Antibody Fv variants against a protein adenylyltransferase

The starting design is an antibody Fv that sits across a helix, a strand and the neighbouring loops of its target, a protein adenylyltransferase.

Target sequence: MIFTIEEITKRTIPIAIKHGVNRLCLFGSYARNEASDDSDLDFIMDDGDVTSLIKYMSFVQDLEDEFKCHVDLVSSCSHNKEFLNKIKKDVVIIYER

Starting design: VH: QVQLQESGPGLVKPSETLSLTCTVSGFIVSLHRWHWVRQAPGKGLEWLGVIIPSGLAGYNTPFTSRLTISVDTSKNQFSLKLSSVTAADTAVYYCARLSPSGNQHWGQGTLVTVSS VL: EIVLTQSPDFQSVTPKEKVTITCRASQSVGEYLHWYQQKPDQSPKLLIKHASELISGIPSRFSGSGSGTDFTLTINSLEAEDAATYYCQQDRSLPRTFGQGTKLEIK

This is the structural model for those sequences.
């Protein structure tokens, strides 16, 4: 199943609020309008309240439960700065508090 | 095509450190959650730990003082180090990308024997 | 830590028979309980997620039920290829935990 960015945004916002993330953006094939039936949902966050492994795993679990597909969730604090710089130009802002 | 492959010494002496590497192809290692699971011969599966994209790792309770999971982004690998091993640590070790939402990816497993 | 206890540990089964394997959690896991099959010399394979959701490509003779603390895996008409060890696994809490396993053999 292929979601629209509008669907992703609408369904993600309540989950982002629940978990207290500062900012959540979509990247990858969905953000580029290149998604297929097999595409993962790729998000990058400014962590906010998502500061522990337990909180991270809970947030990811809620996102995967909502969309029934694999979710990648990357932190803007990641050590992979080269990757972070590459995706910045393609991100779509979903939520910011 | 996604592939996970465990590598490392098959024999480790007691009291030394067991060190394994999982080489990942088809995914960028720093973007995903990675798990280690082991299975002693004739026994059940035992979850060891997970590492997440931020570099935080969590470990099963018996291993919190002895286990380290880490990522090497330049080699696209993640690793396990288990210190102070005994014969009880003899097992097949699996690296895995686990998600109940879809496709899981497991390595084929590698046997590590702890013996004098 | 949530302990998962499976029953039975071992069962020798005639083809075409119904097989029931149970998993009891030491505290509620809601529906965050998954079933795996492992054949000799192979990595584990996910069969059922979230207590009752059959994974795509898994034969319909497999089913799961339960919530909270009591869960059941059912094989309605056993095939020879179903000889394997079966594990329940919870991901409600860290650490993730597995049941001790149930080995099925064909008579």
């Amino acid at each position: 199943m292929i979601f629209t960015i509008e669907e992703i945004t609408k369904r993600t916002i309540p989950i982002a609020i629940k978990h207290g993330v500062n900012r959540l953006c979509l990247f990858g094939s969905y953000a580029r309008n290149e998604a297929s039936d097999d595409s993962d949902l790729d998000f990058i966050m400014d962590d906010g309240d998502v500061t522990s492994l337990i909180k991270y795993m809970s947030f990811v679990q809620d996102l995967e439960d909502e969309f029934k597909c694999h979710v990648d969730l990357v932190s803007s604090c990641s050590h992979n700065k080269e990757f972070l710089n590459k995706i910045k130009k393609d991100v779509v802002i979903i939520y910011e508090r | 095509q996604v592939q996970l492959q465990e590598s490392g010494p098959g024999l480790v002496k007691p009291s030394e450190t067991l060190s394994l590497t999982c080489t990942v192809s088809g995914f960028i290692v720093s973007l995903h959650r990675w798990h280690w699971v082991r299975q002693a011969p004739g026994k059940g599966l035992e979850w060891l730990g997970v590492i997440i994209p931020s570099g935080l790792a969590g470990y099963n309770t018996p291993f919190t003082s002895r286990l380290t999971i880490s990522v090497d982004t330049s080699k696209n690998q993640f690793s396990l180090k288990l210190s102070s091993v005994t014969a009880a640590d003899t097992a097949v070790y699996y690296c895995a990308r686990l998600s109940p939402s879809g496709n899981q990816h497991w390595g084929q497993g590698t046997l590590v024997t702890v013996s004098s | 830590e949530i302990v998962l206890t499976q029953s039975p540990d071992f069962q020798s089964v005639t083809p075409k028979e119904k097989v029931t394997i149970t998993c009891r959690a030491s505290q509620s896991v809601g529906e965050y309980l998954h079933w795996y099959q492992q054949k000799p010399d192979q990595s584990p394979k996910l069969l059922i997620k979230h207590a009752s959701e059959l994974i795509s490509g898994i034969p319909s003779r497999f089913s799961g039920s339960g919530s909270g603390t009591d869960f059941t895996l059912t094989i309605n008409s056993l095939e020879a290829e179903d000889a394997a060890t079966y594990y329940c696994q919870q991901d409600r809490s860290l650490p993730r935990t597995f049941g001790q396993g149930t080995k099925l053999e064909i008579k």

All structures and binding changes described here are computed, not measured. Binder residues carry H: (heavy chain) or L: (light chain), target residues have no prefix, and numbering runs sequentially along each chain.

The heavy chain supplies most of the interface. H:Leu31 rests on Val74 and Phe83, and CDR-H2 covers Ser52, Leu53 and Tyr56. H:Arg33 spans helix and strand, pairing with Glu64 and hydrogen bonding to the Val71 backbone, while H:Arg97 pairs with Asp40 and Asp72. The light chain meets the helix at Leu53, Gln61 and Asp65.

1. Should the binder carry asparagine in place of H:Ser54 and arginine in place of L:Tyr32, its affinity is predicted to rise. In CDR-L1, the tyrosine lies against Gln61 and hydrogen bonds to Asp65. Arginine keeps the Gln61 contact and forms salt bridges with Glu64 and Asp65, whereas H:Asn54 in CDR-H2 only grazes Ser75 and Ser78. A positive charge beside the acidic helix is the likelier cause, though the replacements are not tested separately. Both carry forward into the running best.

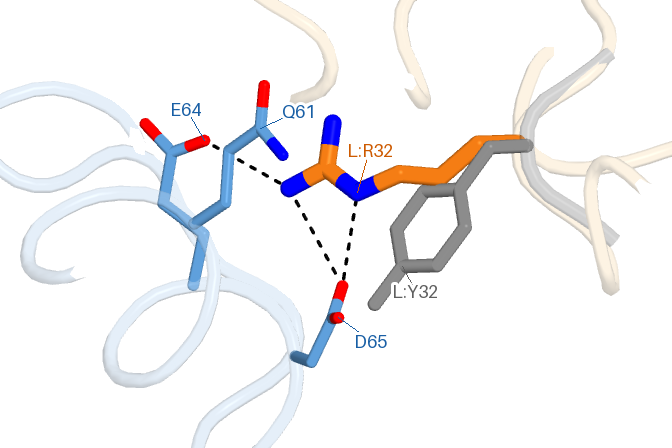
Arginine (new side chain, orange) in place of L:Tyr32 (old side chain, gray) beside target Gln61, Glu64 and Asp65 (blue), with the old binder laid onto the new pose. Here and below, any dashes link polar atoms that lie close in one sampled model; the text goes by what most predictions agree on, which may be fewer bonds.

2. Against the running best, the mutant with aspartate in place of L:Arg32 and glycine in place of L:Arg92 is predicted to lose heavily on binding. Aspartate hydrogen bonds to Gln61, but gives up the salt bridges and brings a negative charge close to Asp65. In CDR-L3, glycine loses the backbone hydrogen bond that L:Arg92 makes to Gln61. Charge repulsion and a more flexible loop may both contribute, and neither replacement is kept.

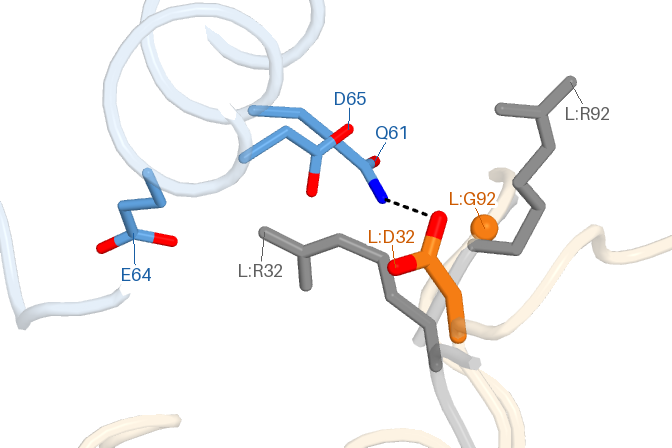
Aspartate in place of L:Arg32 and glycine in place of L:Arg92, with Gln61, Glu64 and Asp65.

3. Here glutamine in place of H:Leu56 and asparagine in place of L:Arg92 lower predicted binding. Like leucine, the CDR-H2 glutamine rests on Ser52, and it adds hydrogen bonds to the backbone of Thr51 and Leu53. However, L:Asn92 only brushes Gln61, and H:Pro53 loses contact with Val74. The new bonds may do little more than replace bonds to water, leaving those losses uncompensated. The running best stands.

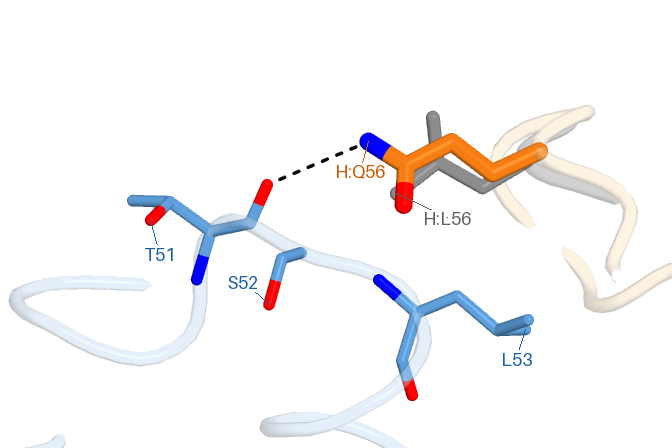
Glutamine in place of H:Leu56, with Thr51, Ser52 and Leu53.

4. If the binder takes on tyrosine in place of L:Arg32 and glutamine in place of L:Arg92, its engagement with the target is expected to be severely impaired. Tyrosine lies against Gln61 and Asp65 and hydrogen bonds to the latter, but cannot form arginine's salt bridges. L:Gln92 loses the backbone hydrogen bond to Gln61. Neutral polar groups appear to be poor substitutes for these arginines near the acidic helix, and the mutant is set aside.

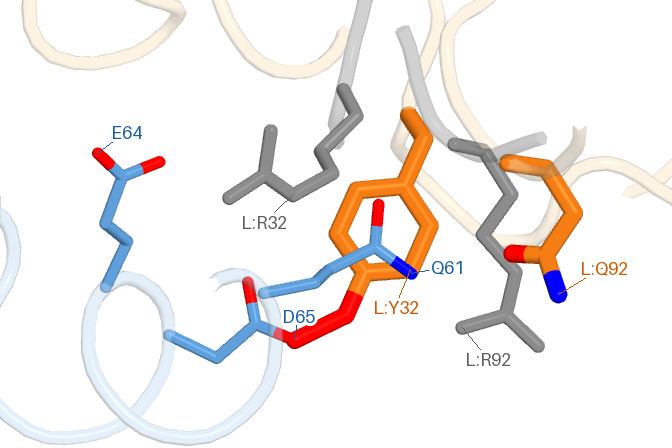
Tyrosine in place of L:Arg32 and glutamine in place of L:Arg92, with Gln61, Glu64 and Asp65.

5. Predicted affinity for the mutant with leucine in place of H:Ile52 and tyrosine in place of L:Arg32 goes down sharply. In the running best, the CDR-H2 isoleucine sits against Leu53 and Tyr56, and the arginine pairs with Glu64 and Asp65. The mutant cannot be placed reliably on the target, so its contacts offer no explanation. Neither replacement carries forward.

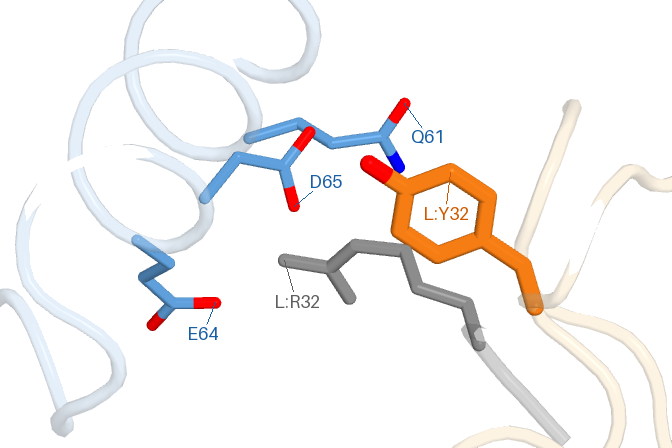
Tyrosine in place of L:Arg32, with Gln61, Glu64 and Asp65.

6. Should the binder carry glycine in place of H:Arg33, its affinity is predicted to fall steeply. This CDR-H1 arginine lies along Tyr56 and Met57, forms a salt bridge with Glu64 and hydrogen bonds to the Val71 backbone. Glycine makes no lasting contact, and gains elsewhere, such as H:Ile28 settling on Phe83, do not compensate. As the only replacement, it accounts for the loss, probably by removing a link to both helix and strand. The arginine stays.

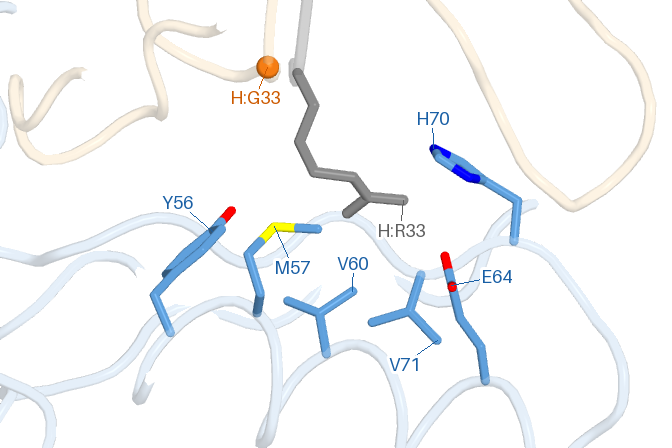
Glycine in place of H:Arg33, with Tyr56, Met57, Glu64 and Val71 among the residues drawn.

7. Against the running best, serine in place of H:Asn54 together with glutamate in place of H:Leu56 is expected to lose on binding. Serine gives up the faint contact with Ser75 and Ser78. Glutamate trades leucine's contact with Ser52 for packing against Leu53 and a hydrogen bond to its backbone, while H:Pro53 again leaves Val74. As in mutant 3, a polar side chain may suit this spot less well than leucine, though neither mutant isolates it. The running best is unchanged.

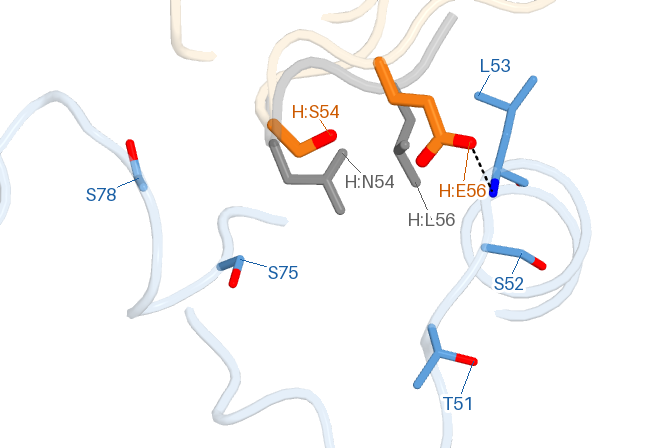
Glutamate in place of H:Leu56 and serine in place of H:Asn54, with Thr51, Ser52, Leu53, Ser75 and Ser78.

8. Here tyrosines in place of H:Ser30 and H:Arg97 lower modelled binding. In CDR-H1, H:Tyr30 keeps a backbone hydrogen bond to His79 and adds packing against His79 and Phe83. In CDR-H3, H:Tyr97 still hydrogen bonds to His70, but no longer lies against it or pairs with Asp40 and Asp72. The lost salt bridges probably outweigh the added aromatic contact, and both replacements are dropped.

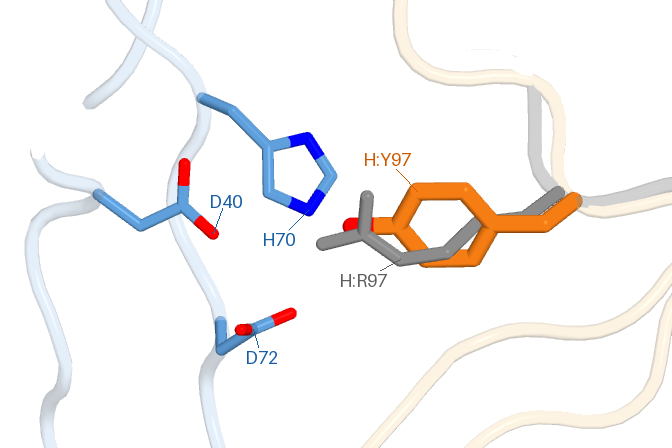
Tyrosine in place of H:Arg97, with Asp40, His70 and Asp72.

9. If the binder takes on alanine in place of H:Ser99, its engagement with the target is predicted to be enhanced. This CDR-H3 serine both touches His70 and hydrogen bonds to it, while alanine keeps only the packing. Elsewhere, H:Ser30 gains packing and a hydrogen bond with His79. The serine hydroxyl at H:99 may cost more to strip of water than its bond returns. Alanine joins the running best.

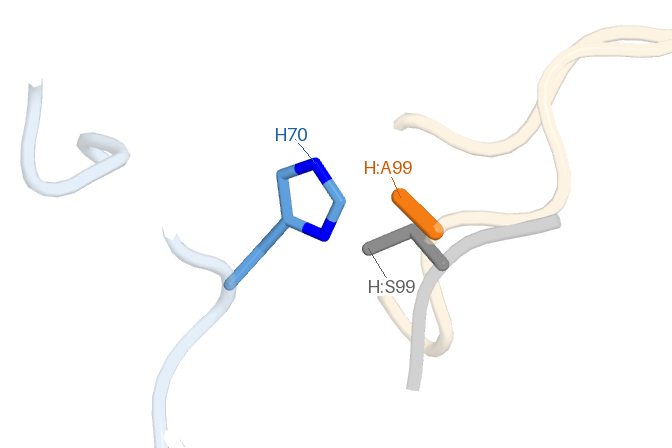
Alanine in place of H:Ser99, with His70.

10. Predicted affinity for the mutant with isoleucine in place of H:Pro100 and tyrosine in place of L:Arg96 goes up. In CDR-H3, isoleucine only skims His70, as proline does. In CDR-L3, tyrosine just reaches Met57, where arginine has no stable contact. These faint contacts explain little. The benefit may be indirect, since L:His50 now rests on Lys68 and L:Arg92 gains a hydrogen bond to Gln61. Both replacements carry forward.

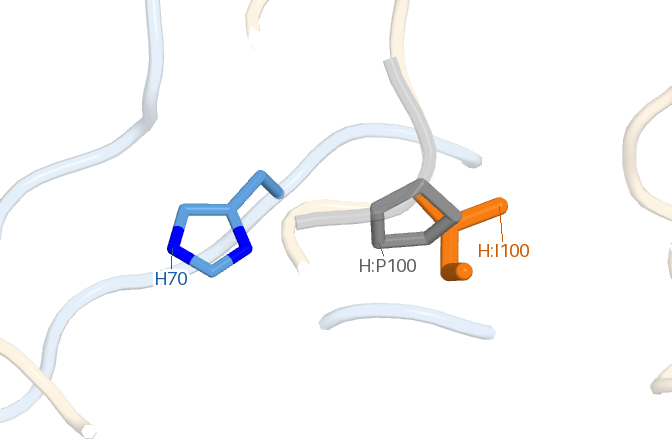
Isoleucine in place of H:Pro100, with His70.

11. Should the updated binder carry glycine in place of H:Arg33, its computed affinity will fall a long way. As in mutant 6, the arginine's contacts with Tyr56, Met57, Glu64 and Val71 vanish, and this time L:His50 also leaves Lys68. L:Tyr96 settles onto Met57, but apparently cannot stand in for the missing side chain. The running best stands.

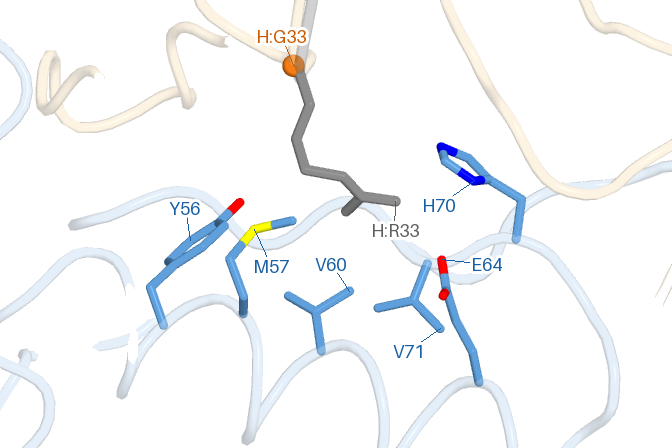
Glycine in place of H:Arg33, with Tyr56, Met57, Val60, Glu64, His70 and Val71.

12. Against the running best, glutamine in place of L:Ser93 is expected to roughly tie on binding. This CDR-L3 serine hardly reaches Gln61, and glutamine finds no lasting partner. Neighbouring L:Arg92 loses its packing against Gln61 at little apparent cost. The position seems peripheral, and serine is retained.

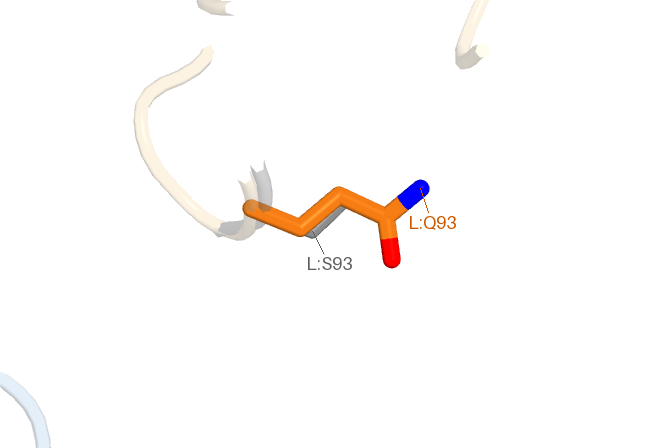
Glutamine in place of L:Ser93, with no target residue near enough to draw.

13. Here threonines in place of H:Ala57 and L:Asp91 keep predicted binding about steady. In CDR-H2, threonine only grazes Leu53, as alanine does. In CDR-L3, L:Thr91 turns a faint contact with Gln61 into a backbone hydrogen bond, but L:Arg92 loses some of its contact with Gln61, and L:Arg32 its salt bridge to Glu64. Gains and losses may cancel, and neither replacement is kept.

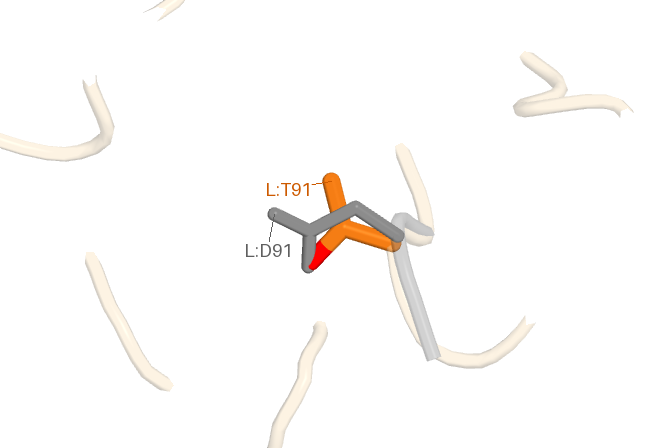
Threonine in place of L:Asp91, with no target residue near enough to draw.

14. If the binder takes on tyrosine in place of L:Arg32 and histidine in place of L:Arg92, its engagement with the target is expected to be impaired. Tyrosine again offers packing and a hydrogen bond to Asp65 instead of salt bridges. Histidine scarcely meets Gln61, which L:Arg92 both lies against and hydrogen bonds to. L:Glu31 and L:His50 also lose Lys68, suggesting a wider loosening of the light chain. Both arginines stay.

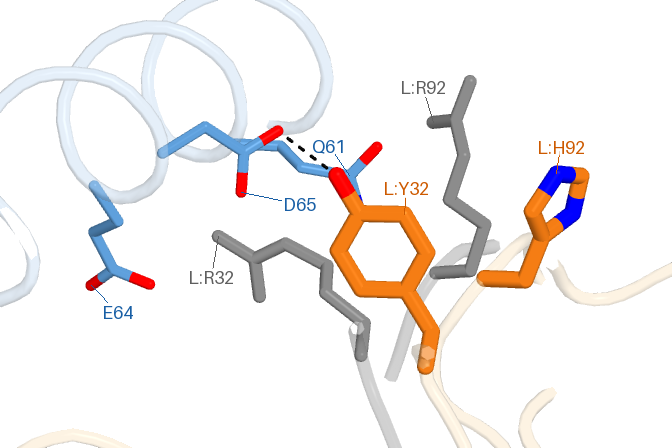
Tyrosine in place of L:Arg32 and histidine in place of L:Arg92, with Gln61, Glu64 and Asp65.

15. Predicted affinity for the mutant with isoleucine in place of H:Arg33 and glutamate in place of L:Asp91 goes far down. Isoleucine preserves the packing against Tyr56 and Met57, but cannot bond to Glu64 or the Val71 backbone. L:Glu91 gains a backbone hydrogen bond to Gln61 yet puts negative charge near Glu64, which also loses its pairing with L:Arg32. Nonpolar contact alone seems insufficient at H:33, although repulsion may share the blame. The mutant is set aside.

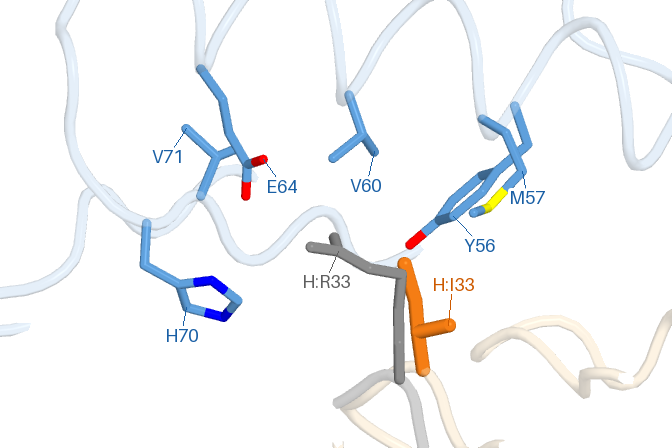
Isoleucine in place of H:Arg33, with Tyr56, Met57, Glu64 and Val71 among the residues drawn.

The best design overall is mutant 10, which differs from the start by H:Asn54, H:Ala99, H:Ile100, L:Arg32 and L:Tyr96. It is predicted to bind far better than the start, and its interface is modelled with confidence.

Final design: VH: QVQLQESGPGLVKPSETLSLTCTVSGFIVSLHRWHWVRQAPGKGLEWLGVIIPNGLAGYNTPFTSRLTISVDTSKNQFSLKLSSVTAADTAVYYCARLAISGNQHWGQGTLVTVSS VL: EIVLTQSPDFQSVTPKEKVTITCRASQSVGERLHWYQQKPDQSPKLLIKHASELISGIPSRFSGSGSGTDFTLTINSLEAEDAATYYCQQDRSLPYTFGQGTKLEIK

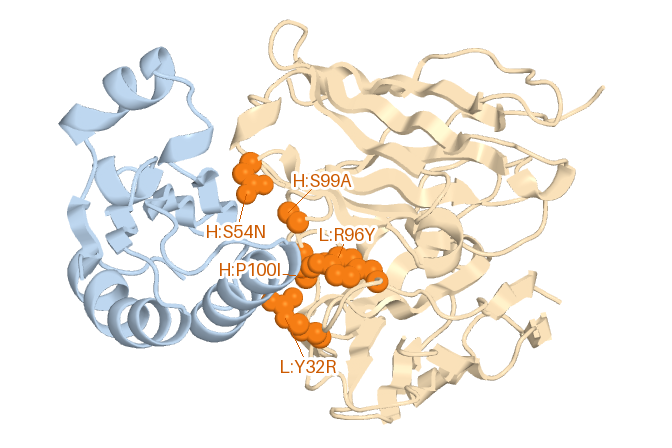
The whole final complex, with the target pale blue, the binder pale orange and side chains that differ from the start as orange spheres.

Against this target, the predictions favor arginines facing the acidic residues: H:Arg33 at Glu64, L:Arg32 at Glu64 and Asp65, and H:Arg97 at Asp40 and Asp72. L:Arg92 supports them at Gln61. The case is clearest for H:Arg33, the only one of these replaced on its own. Around the charges, the favored design keeps nonpolar side chains: H:Leu31 on Val74 and Phe83, a small alanine at H:99 against His70, and H:Ile52, H:Pro53, H:Leu56 and L:Leu94 over the patch formed by Ser52, Leu53 and Tyr56.

The predictions disfavor replacing those arginines with shorter or neutral side chains, bringing carboxylates close to Glu64 or Asp65 and, less certainly, making H:56 polar. An added hydrogen bond is not by itself a sign of better predicted binding.